# Minibinder design against fibroblast growth factor from Neognathae

Target sequence: IHCFLQSGGPAAFAACLAGALAVLAGPGSGSSIWGGRRPPRSYGHLEGDVRCRRLFSATRFFLSIDGGGGVEGTRWRERPGSIVEIRSVRVGVVAIRAVHTGFYLAMNKRGQLYGSVAGTGPNCKFTERIEENGYNTYASLRWRHRGRPMFLSLNSKGRPRRGGKTSRQHLSTHFLPMLVS

Starting binder sequence: SLYMDIIAQFQRIIDFLESLPHRTAAEEQTLRDTREARRQLIAMKSLEFSRAERRELRRLIRELNAIIDAQ

The predicted pose of the binder on its target:
């Protein structure tokens, strides 16, 4: 059954999601049932993988790193600094590089976001996680604030929020990695 | 919004399926259908949902993310 055989109402999209669920969950869903059709972990997003995306926040800004290494949000997808490479460092860990400017997204131990010329240091590594709402969060791999992870975040005005004032549950930390055109 | 969350979920399914070294016929069909669904939903620019539809869509998103995260 194709999810688009009908009008484009909510039921068609729900049917598409349900169909995907059935295929991905199939006979191999859950623990031991999983083994017949697919390994527990596939190739996807393995070390060295690169995804070219625009990161669109739930607060409706595109993440941008400008020519001076400033991190900010923009409302216009055509901004050159909003195209990023999400580069897999290892499973669940990424580096994010602005294609136009060459800067890597970085967070220091004080929770400040900036663009770094060097992409190999601990400040440029983020844990990428898919949250329940389908958006991604990006937490500093190295730096925490009072034992809690510090997240990439753009506030309601599109400005970076200090990592110590972020939380996994706040929508300002939620990003949709959109395909470039 | 739920509209954006569904688009995000379609993208996550696409990214997962594209990452597989080999896909079954069912997985290939799902990839095609999901790409078309995402395209159509984006083209609509918005979509309204009843309370029951919201509940079911949120459930589906949650279950799909659980499966993808377990991979």
């Amino acid at each position: 059954i194709h999810c688009f055989l009908q009008s484009g109402g909510p039921a068609a999209f729900a049917a598409c999601l349900a169909g995907a669920l059935a295929v991905l969950a199939g006979p191999g869903s859950g623990s031991s049932i999983w083994g017949g059709r697919r390994p527990p972990r596939s190739y996807g997003h393995l070390e060295g993988d690169v995804r070219c995306r625009r990161l669109f926040s739930a607060t409706r800004f595109f993440l941008s790193i400008d020519g001076g290494g400033g991190v900010e949000g923009t409302r216009w997808r055509e901004r050159p600094g909003s195209i990023v490479e999400i580069r897999s460092v290892r499973v669940g860990v990424v580096a994010i590089r602005a294609v136009h400017t060459g800067f890597y997204l970085a967070m220091n131990k004080r929770g400040q976001l900036y663009g770094s010329v060097a992409g190999t240091g601990p400040n440029c590594k983020f844990t990428e996680r898919i949250e329940e709402n389908g958006y991604n969060t990006y937490a500093s791999l190295r730096w925490r604030h009072r034992g809690r992870p510090m997240f990439l975040s753009l506030n309601s005005k599109g400005r970076p929020r200090r990592g110590g004032k972020t939380s996994r549950q706040h929508l300002s930390t939620h990003f949709l990695p959109m395909l470039v055109s | 919004s739920l509209y954006m969350d569904i688009i995000a979920q379609f993208q996550r399914i696409i990214d997962f399926l594209e990452s597989l070294p080999h896909r079954t016929a069912a997985e290939e069909q799902t990839l095609r259908d999901t790409r078309e669904a995402r395209r159509q939903l984006i083209a609509m620019k918005s979509l309204e949902f009843s309370r029951a539809e919201r509940r079911e869509l949120r459930r589906l998103i949650r279950e799909l993310n659980a499966i993808i995260d377990a991979q």

All structures and effects on binding described here were predicted computationally, and none was confirmed by experiment.

## Trial 1: Ser19Glu + Arg62Tyr

With Ser19Glu + Arg62Tyr, binding to the target was predicted to be comparable. Binder position 19, in helix 1, had no consistent target contact as either residue. In helix 3, Arg62 had only grazed target Glu132, and tyrosine found no stable partner. The pose shifted and binder Asp33 reached target Ile1, but both changed positions appeared peripheral. The starting design remained the current lead.

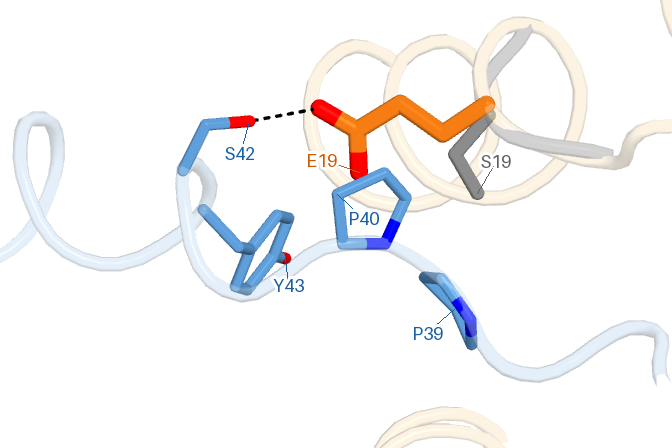
Ser19Glu near target Pro39, Pro40, Ser42 and Tyr43, with the old side chain in gray, the new one in orange and target residues in blue. These views use one predicted model apiece and draw its polar contacts as dashes; some don't hold up in repeat predictions, and the text doesn't count them.

## Trial 2: Leu47Phe + Leu57Ala + Leu64Ile + Asp69Gly

Leu47Phe + Leu57Ala + Leu64Ile + Asp69Gly was expected to weaken the complex. Binder Leu47, in a loop, had rested on target Pro10 and Phe13. In helix 3, Leu57 had met target Ala14, Leu64 had covered target Leu17, Ala20 and Leu21, and Asp69 had been marginal. The variant could not be placed reliably and was discarded. Reshaping several hydrophobic contacts may have spoiled the fit, and glycine may have loosened the helix.

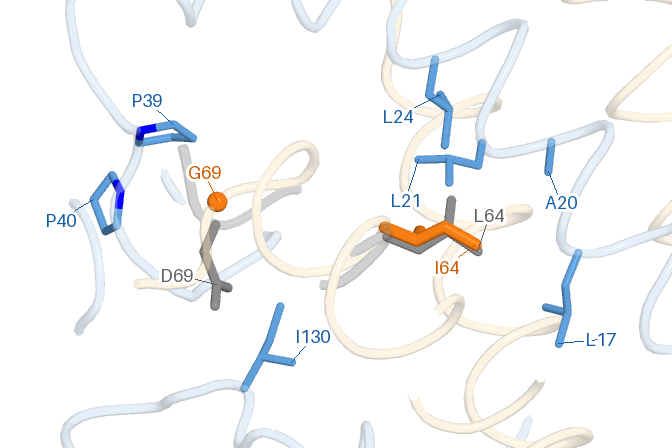
Leu64Ile and Asp69Gly with target Leu17, Ala20, Leu21, Leu24 and Ile130.

## Trial 3: Met44Pro + Lys45Gly

When Met44Pro + Lys45Gly was tried, modelled binding rose. In the loop after binder helix 2, Met44 had lain against target Gly8 and Phe13, while Lys45 had no lasting contact. Both new residues sat at the edge of target Arg60. Elsewhere, binder Tyr3 gained packing and a hydrogen bond with that arginine, and binder Met4 reached target Ala58. Proline and glycine may have favored a turn that seated the binder better, and losing lysine removed a positive charge near the arginine. This variant became the current lead.

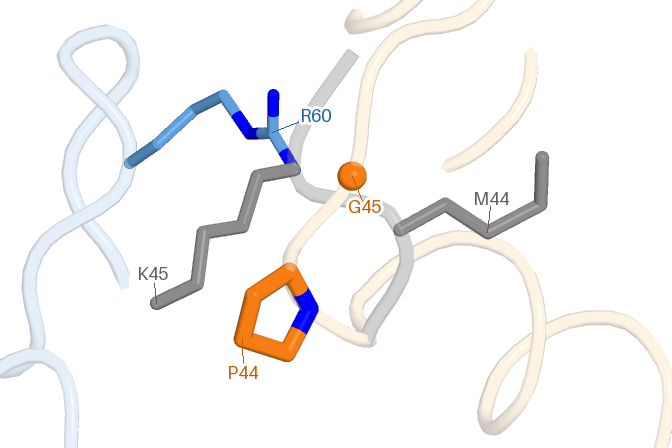
Met44Pro and Lys45Gly beside target Arg60, with the earlier binder superimposed on the new pose.

## Trial 4: Ile7Leu + Leu41His

Predicted affinity following Ile7Leu + Leu41His turned out much lower. Binder Ile7, in helix 1, had packed against target Phe56, and Leu41, in helix 2, against target Phe13. No dependable pose emerged, and the pair was dropped. A polar histidine may have suited the aromatic surface poorly, or leucine's different branching may have disturbed the fit at position 7.

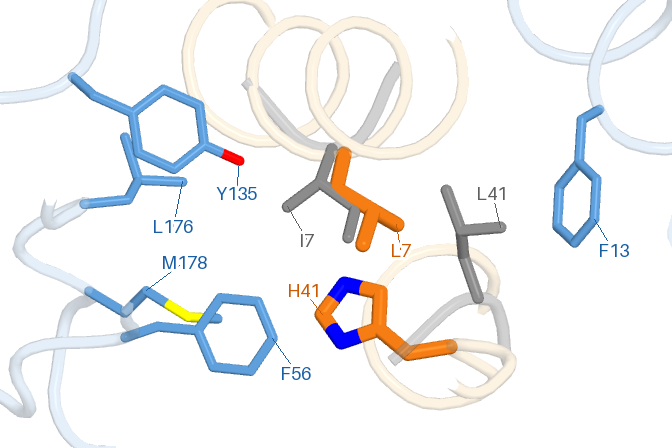
Ile7Leu and Leu41His superimposed on the earlier pose, with target Phe13, Phe56, Tyr135, Leu176 and Met178.

## Trial 5: Gln11Leu

With Gln11Leu, binding was likely to be poorer. Binder Gln11, in helix 1, had leaned on target Leu176, and the variant's placement was uncertain. Leucine might have seemed a natural partner for that hydrophobic residue, but glutamine's unbranched shape or polar tip may have mattered. The current lead was kept.

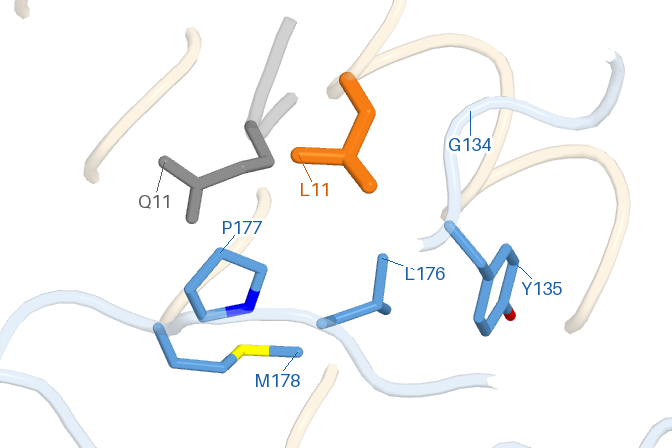
Gln11Leu with target Tyr135, Leu176, Pro177 and Met178.

## Trial 6: Leu57Lys

Leu57Lys was expected to weaken the complex greatly. Binder Leu57 had sat against Ala14 on a nonpolar face of the target helix, and with lysine no reliable pose was found. Burying a charge there without a partner was probably costly. The change was rejected.

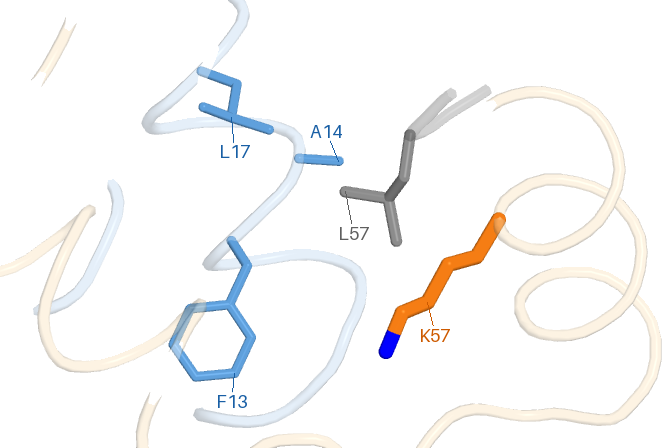
Leu57Lys superimposed on the earlier pose, with target Phe13, Ala14 and Leu17.

## Trial 7: Phe10Leu + Ile68Val

When Phe10Leu + Ile68Val was tried, modelled binding dropped sharply. Binder Phe10, in helix 1, had spanned target Phe13, Cys16 and Leu17, while Ile68, in helix 3, had touched target Leu24. The variant lacked a credible pose and was set aside. Both replacements were hydrophobic but smaller, suggesting that lost volume mattered at one or both sites.

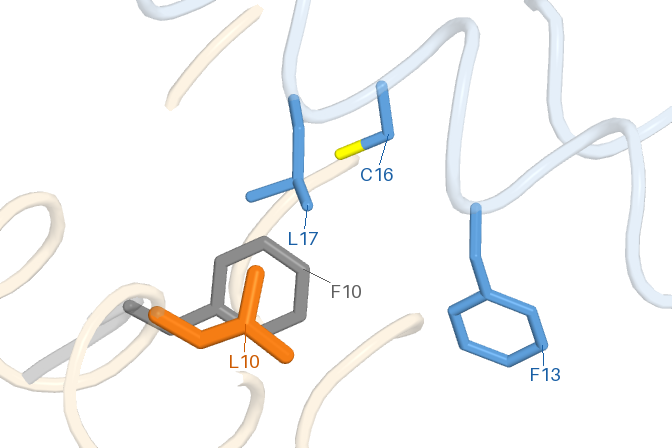
Phe10Leu with target Phe13, Cys16 and Leu17.

## Trial 8: Ala8Arg + Gln9Arg + Glu18Ser + Ala26Lys

Computed affinity following Ala8Arg + Gln9Arg + Glu18Ser + Ala26Lys was lower. In binder helix 1, Ala8 had contacted target Tyr135, Gln9 had contacted target Leu17, and Glu18 had brushed target Leu179. Ala26, in helix 2, had met target Val23. The new pose was unreliable, and the current lead stood. Added positive charge beside nonpolar residues was a possible cause, but no single change could be blamed.

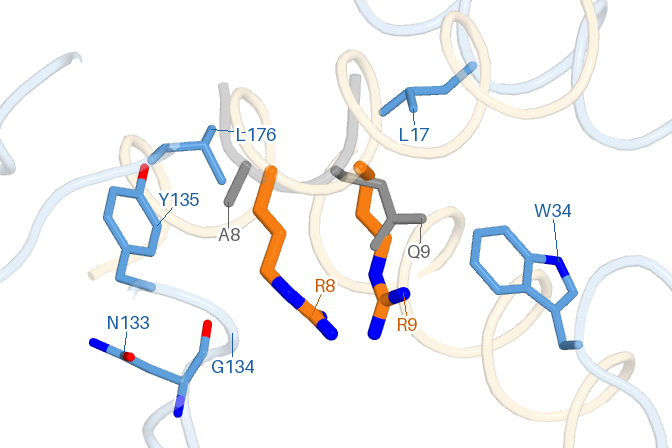
Ala8Arg and Gln9Arg with target Leu17, Trp34, Gly134, Tyr135 and Leu176.

## Trial 9: Glu18Lys + Pro44Ser + Leu60Glu + Leu64Thr

With Glu18Lys + Pro44Ser + Leu60Glu + Leu64Thr, binding was predicted to be far poorer. Binder Glu18 and Pro44 had made only glancing contacts. Binder Leu60, in helix 3, had covered target Ala14, Leu17 and Ala18, and Leu64 had continued that strip to target Leu21. Making the strip charged and polar was the likeliest reason that no convincing pose remained. None of the changes was retained.

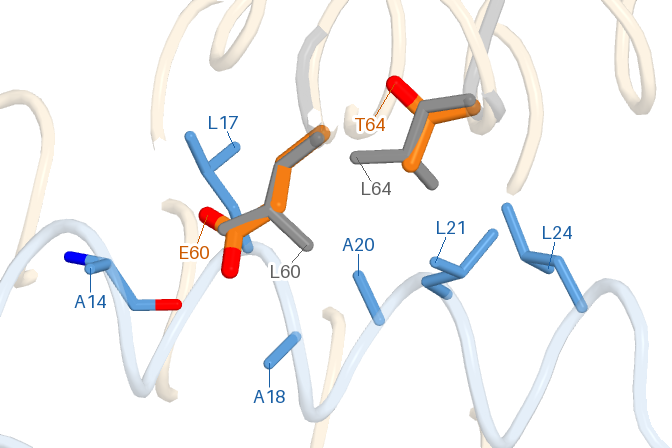
Leu60Glu and Leu64Thr superimposed on the earlier pose, with target Ala14, Leu17, Ala18, Ala20 and Leu21.

## Trial 10: Ala8Arg

Ala8Arg alone was expected to strengthen the complex. Where alanine had touched target Tyr135, arginine lay along target Gly134 and Leu176, although the backbone of binder His22 lost a hydrogen bond to target Arg37. The contacts suggested a benefit from the long side chain's packing, with no salt bridge evident. The loss in trial 8 therefore probably involved the accompanying changes. This variant became the current lead.

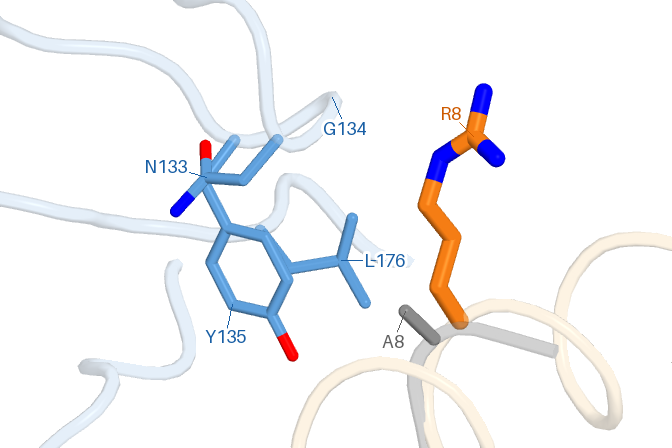
Ala8Arg with target Asn133, Gly134, Tyr135 and Leu176.

## Trial 11: Ala43Leu + Leu60Phe

When Ala43Leu + Leu60Phe was tried, modelled binding fell steeply. The backbone of binder Ala43, in the loop, had hydrogen-bonded to target Arg60, while binder Leu60 had fitted against target Ala14, Leu17 and Ala18. The variant had no trustworthy pose and was discarded. Extra bulk may have crowded the loop, the closely packed helices, or both.

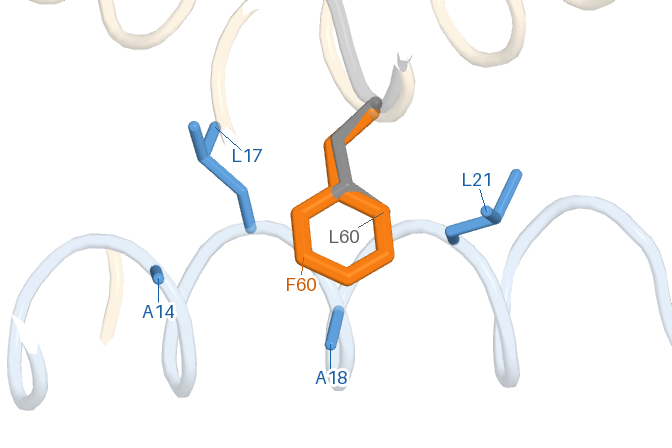
Leu60Phe with target Ala14, Leu17, Ala18 and Leu21.

## Trial 12: Gln40Ile + Leu41Ala

Predicted affinity following Gln40Ile + Leu41Ala turned out higher. In binder helix 2, Ile40 kept glutamine's contact with target Phe13 and added target Leu5. Ala41 still touched target Phe13 but lost the backbone hydrogen bond to target Arg60. Binder Ile6 and Leu57 also reached target Phe13, while binder Ile42 and Ile68 lost contact with target Met178 and Leu24, respectively. Together, the changes may have let the helices close around the phenylalanine ring. Both were carried forward in the current lead.

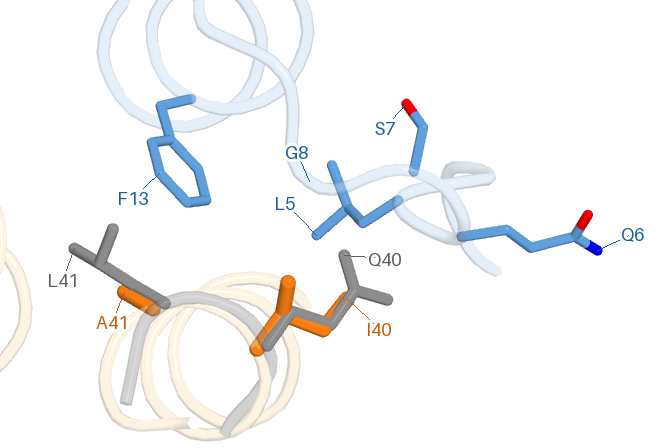
Gln40Ile and Leu41Ala with target Leu5, Gly8 and Phe13.

## Trial 13: Leu57Phe

With Leu57Phe, binding was likely to be poorer. The ring kept leucine's contacts with target Phe13 and Ala14 and extended to target Pro10 and Leu17, but binder Ile6 lost its contact with target Phe13. The wider coverage did not explain the decline, though the ring may have disturbed neighboring packing in this design. The current lead was unchanged.

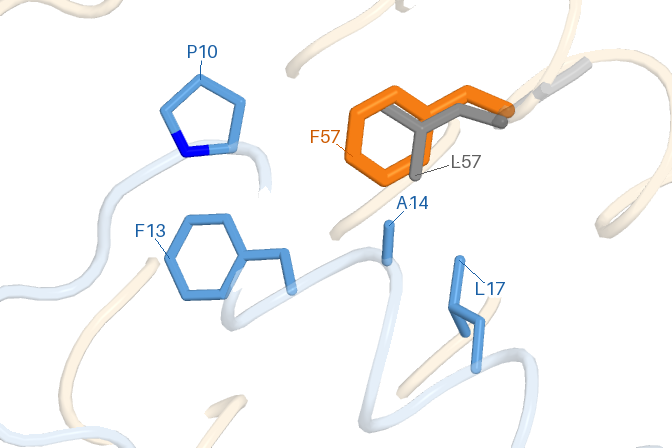
Leu57Phe with target Pro10, Phe13, Ala14 and Leu17.

## Trial 14: Gln11Ile + Leu17Tyr + Leu47Arg + Leu60Ala

Gln11Ile + Leu17Tyr + Leu47Arg + Leu60Ala was expected to weaken the complex severely. Binder Gln11 had contacted target Leu176 and Met178, and binder Leu17 had skimmed target Leu24. Binder Leu47 had rested on target Phe13, and Leu60 on target Ala14, Leu17 and Ala18. The variant could not be positioned with confidence and was rejected. A charge at 47, a cavity at 60 or the loss of glutamine at 11 could each have contributed.

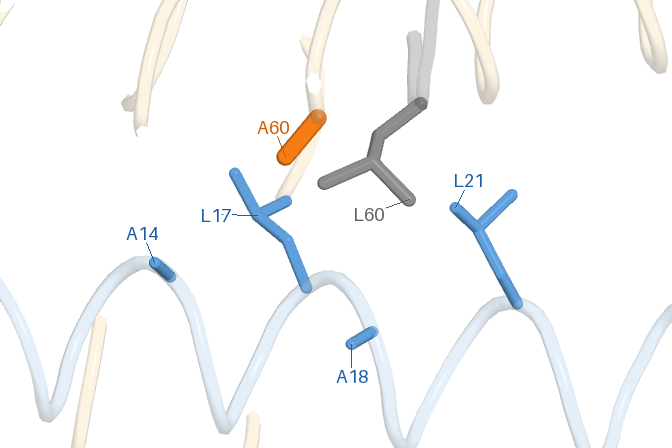
Leu60Ala with target Ala14, Leu17, Ala18 and Leu21.

## Trial 15: Phe16Val + Leu20Gln + Arg38Met + Leu57Phe

When Phe16Val + Leu20Gln + Arg38Met + Leu57Phe was tried, modelled binding rose. Binder Val16, in helix 1, retained little of phenylalanine's contact with target Leu24, and loop position 20 lost a faint contact with target Arg37. Met38, in helix 2, kept arginine's packing against target Met178 without the charge. Phe57 again spanned target Pro10, Phe13, Ala14 and Leu17.

Elsewhere, binder Glu27, Asp33 and Ile40 gained target Val23, Leu5 and Gly8, respectively, while binder Ile6 lost target Phe13 and binder Ala26 lost target Val23. Because Leu57Phe alone had been unfavorable, the gain apparently depended on one or more of its companions. All four changes entered the current lead.

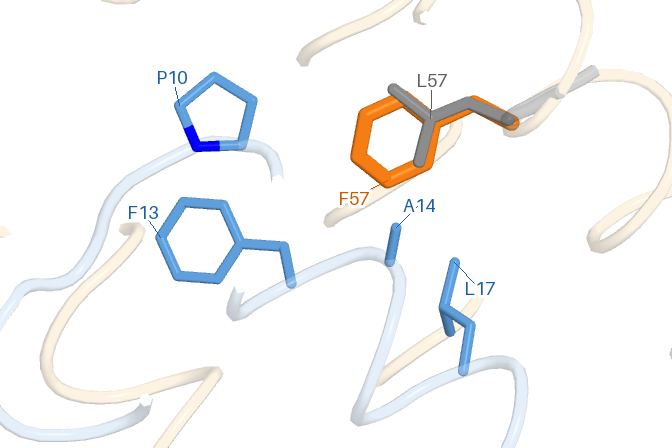
Leu57Phe with target Pro10, Phe13, Ala14 and Leu17.

## Trial 16: Glu27Asp + Phe57Leu

Computed affinity following Glu27Asp + Phe57Leu was much lower. Binder Glu27, in helix 2, had reached target Val23, and Phe57 had covered the patch from target Pro10 to Leu17. The binder adopted a different pose, in which neither replacement held a stable contact. The shorter aspartate may have lacked reach, or this design may have come to rely on the ring. The pair was not kept.

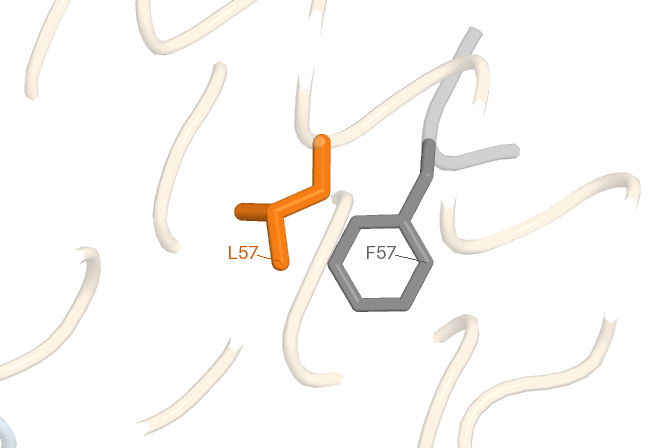
Phe57Leu, with the earlier binder superimposed on the new pose.

## Final design and what the target favored

The best design came from trial 15 and was predicted to bind far better than the start, with a confidently modelled interface. It carried Ala8Arg + Phe16Val + Leu20Gln + Arg38Met + Gln40Ile + Leu41Ala + Met44Pro + Lys45Gly + Leu57Phe.

Final binder sequence: SLYMDIIRQFQRIIDVLESQPHRTAAEEQTLRDTREAMRIAIAPGSLEFSRAERREFRRLIRELNAIIDAQ

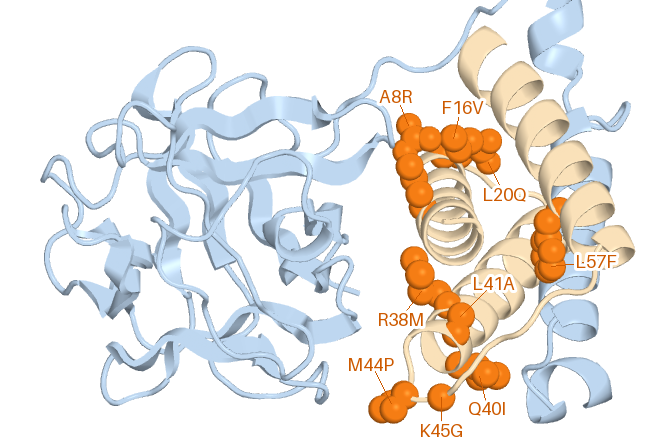
The final complex, with the target in pale blue, the binder in pale orange and side chains that differ from the start as orange spheres.

The predictions favored closely fitted hydrophobic side chains around the target helix running from Pro10 to Ala25. Binder Phe10, Ile40, Ala41, Leu47 and Phe57 surrounded target Phe13, while binder Leu60, Leu64 and Ile67 followed the helix toward target Leu24. Position 57 suited a nonpolar residue, with phenylalanine favored only alongside other changes. Every variant replacing binder Leu60 or Leu64 fared worse, although neither was changed alone.

On the adjoining target surface, the predictions favored a long arginine at binder position 8, beside target Gly134 and Tyr135, and glutamine over leucine at 11, beside target Leu176. Binder Ile7, Met38 and Ile42 supplied nonpolar packing against target Phe56 and Met178. The Pro44 and Gly45 loop was also favored, and in the final model binder Tyr3 and the backbones of Ala43 and Gly45 hydrogen-bonded to target Arg60.

The predictions argued against a charge at binder position 57 and, less directly, against polar residues at 60 and 64, a smaller residue at 10, and extra bulk at 43 or 60. They did not favor added hydrophobicity or wider contact unless it fitted the surrounding side chains.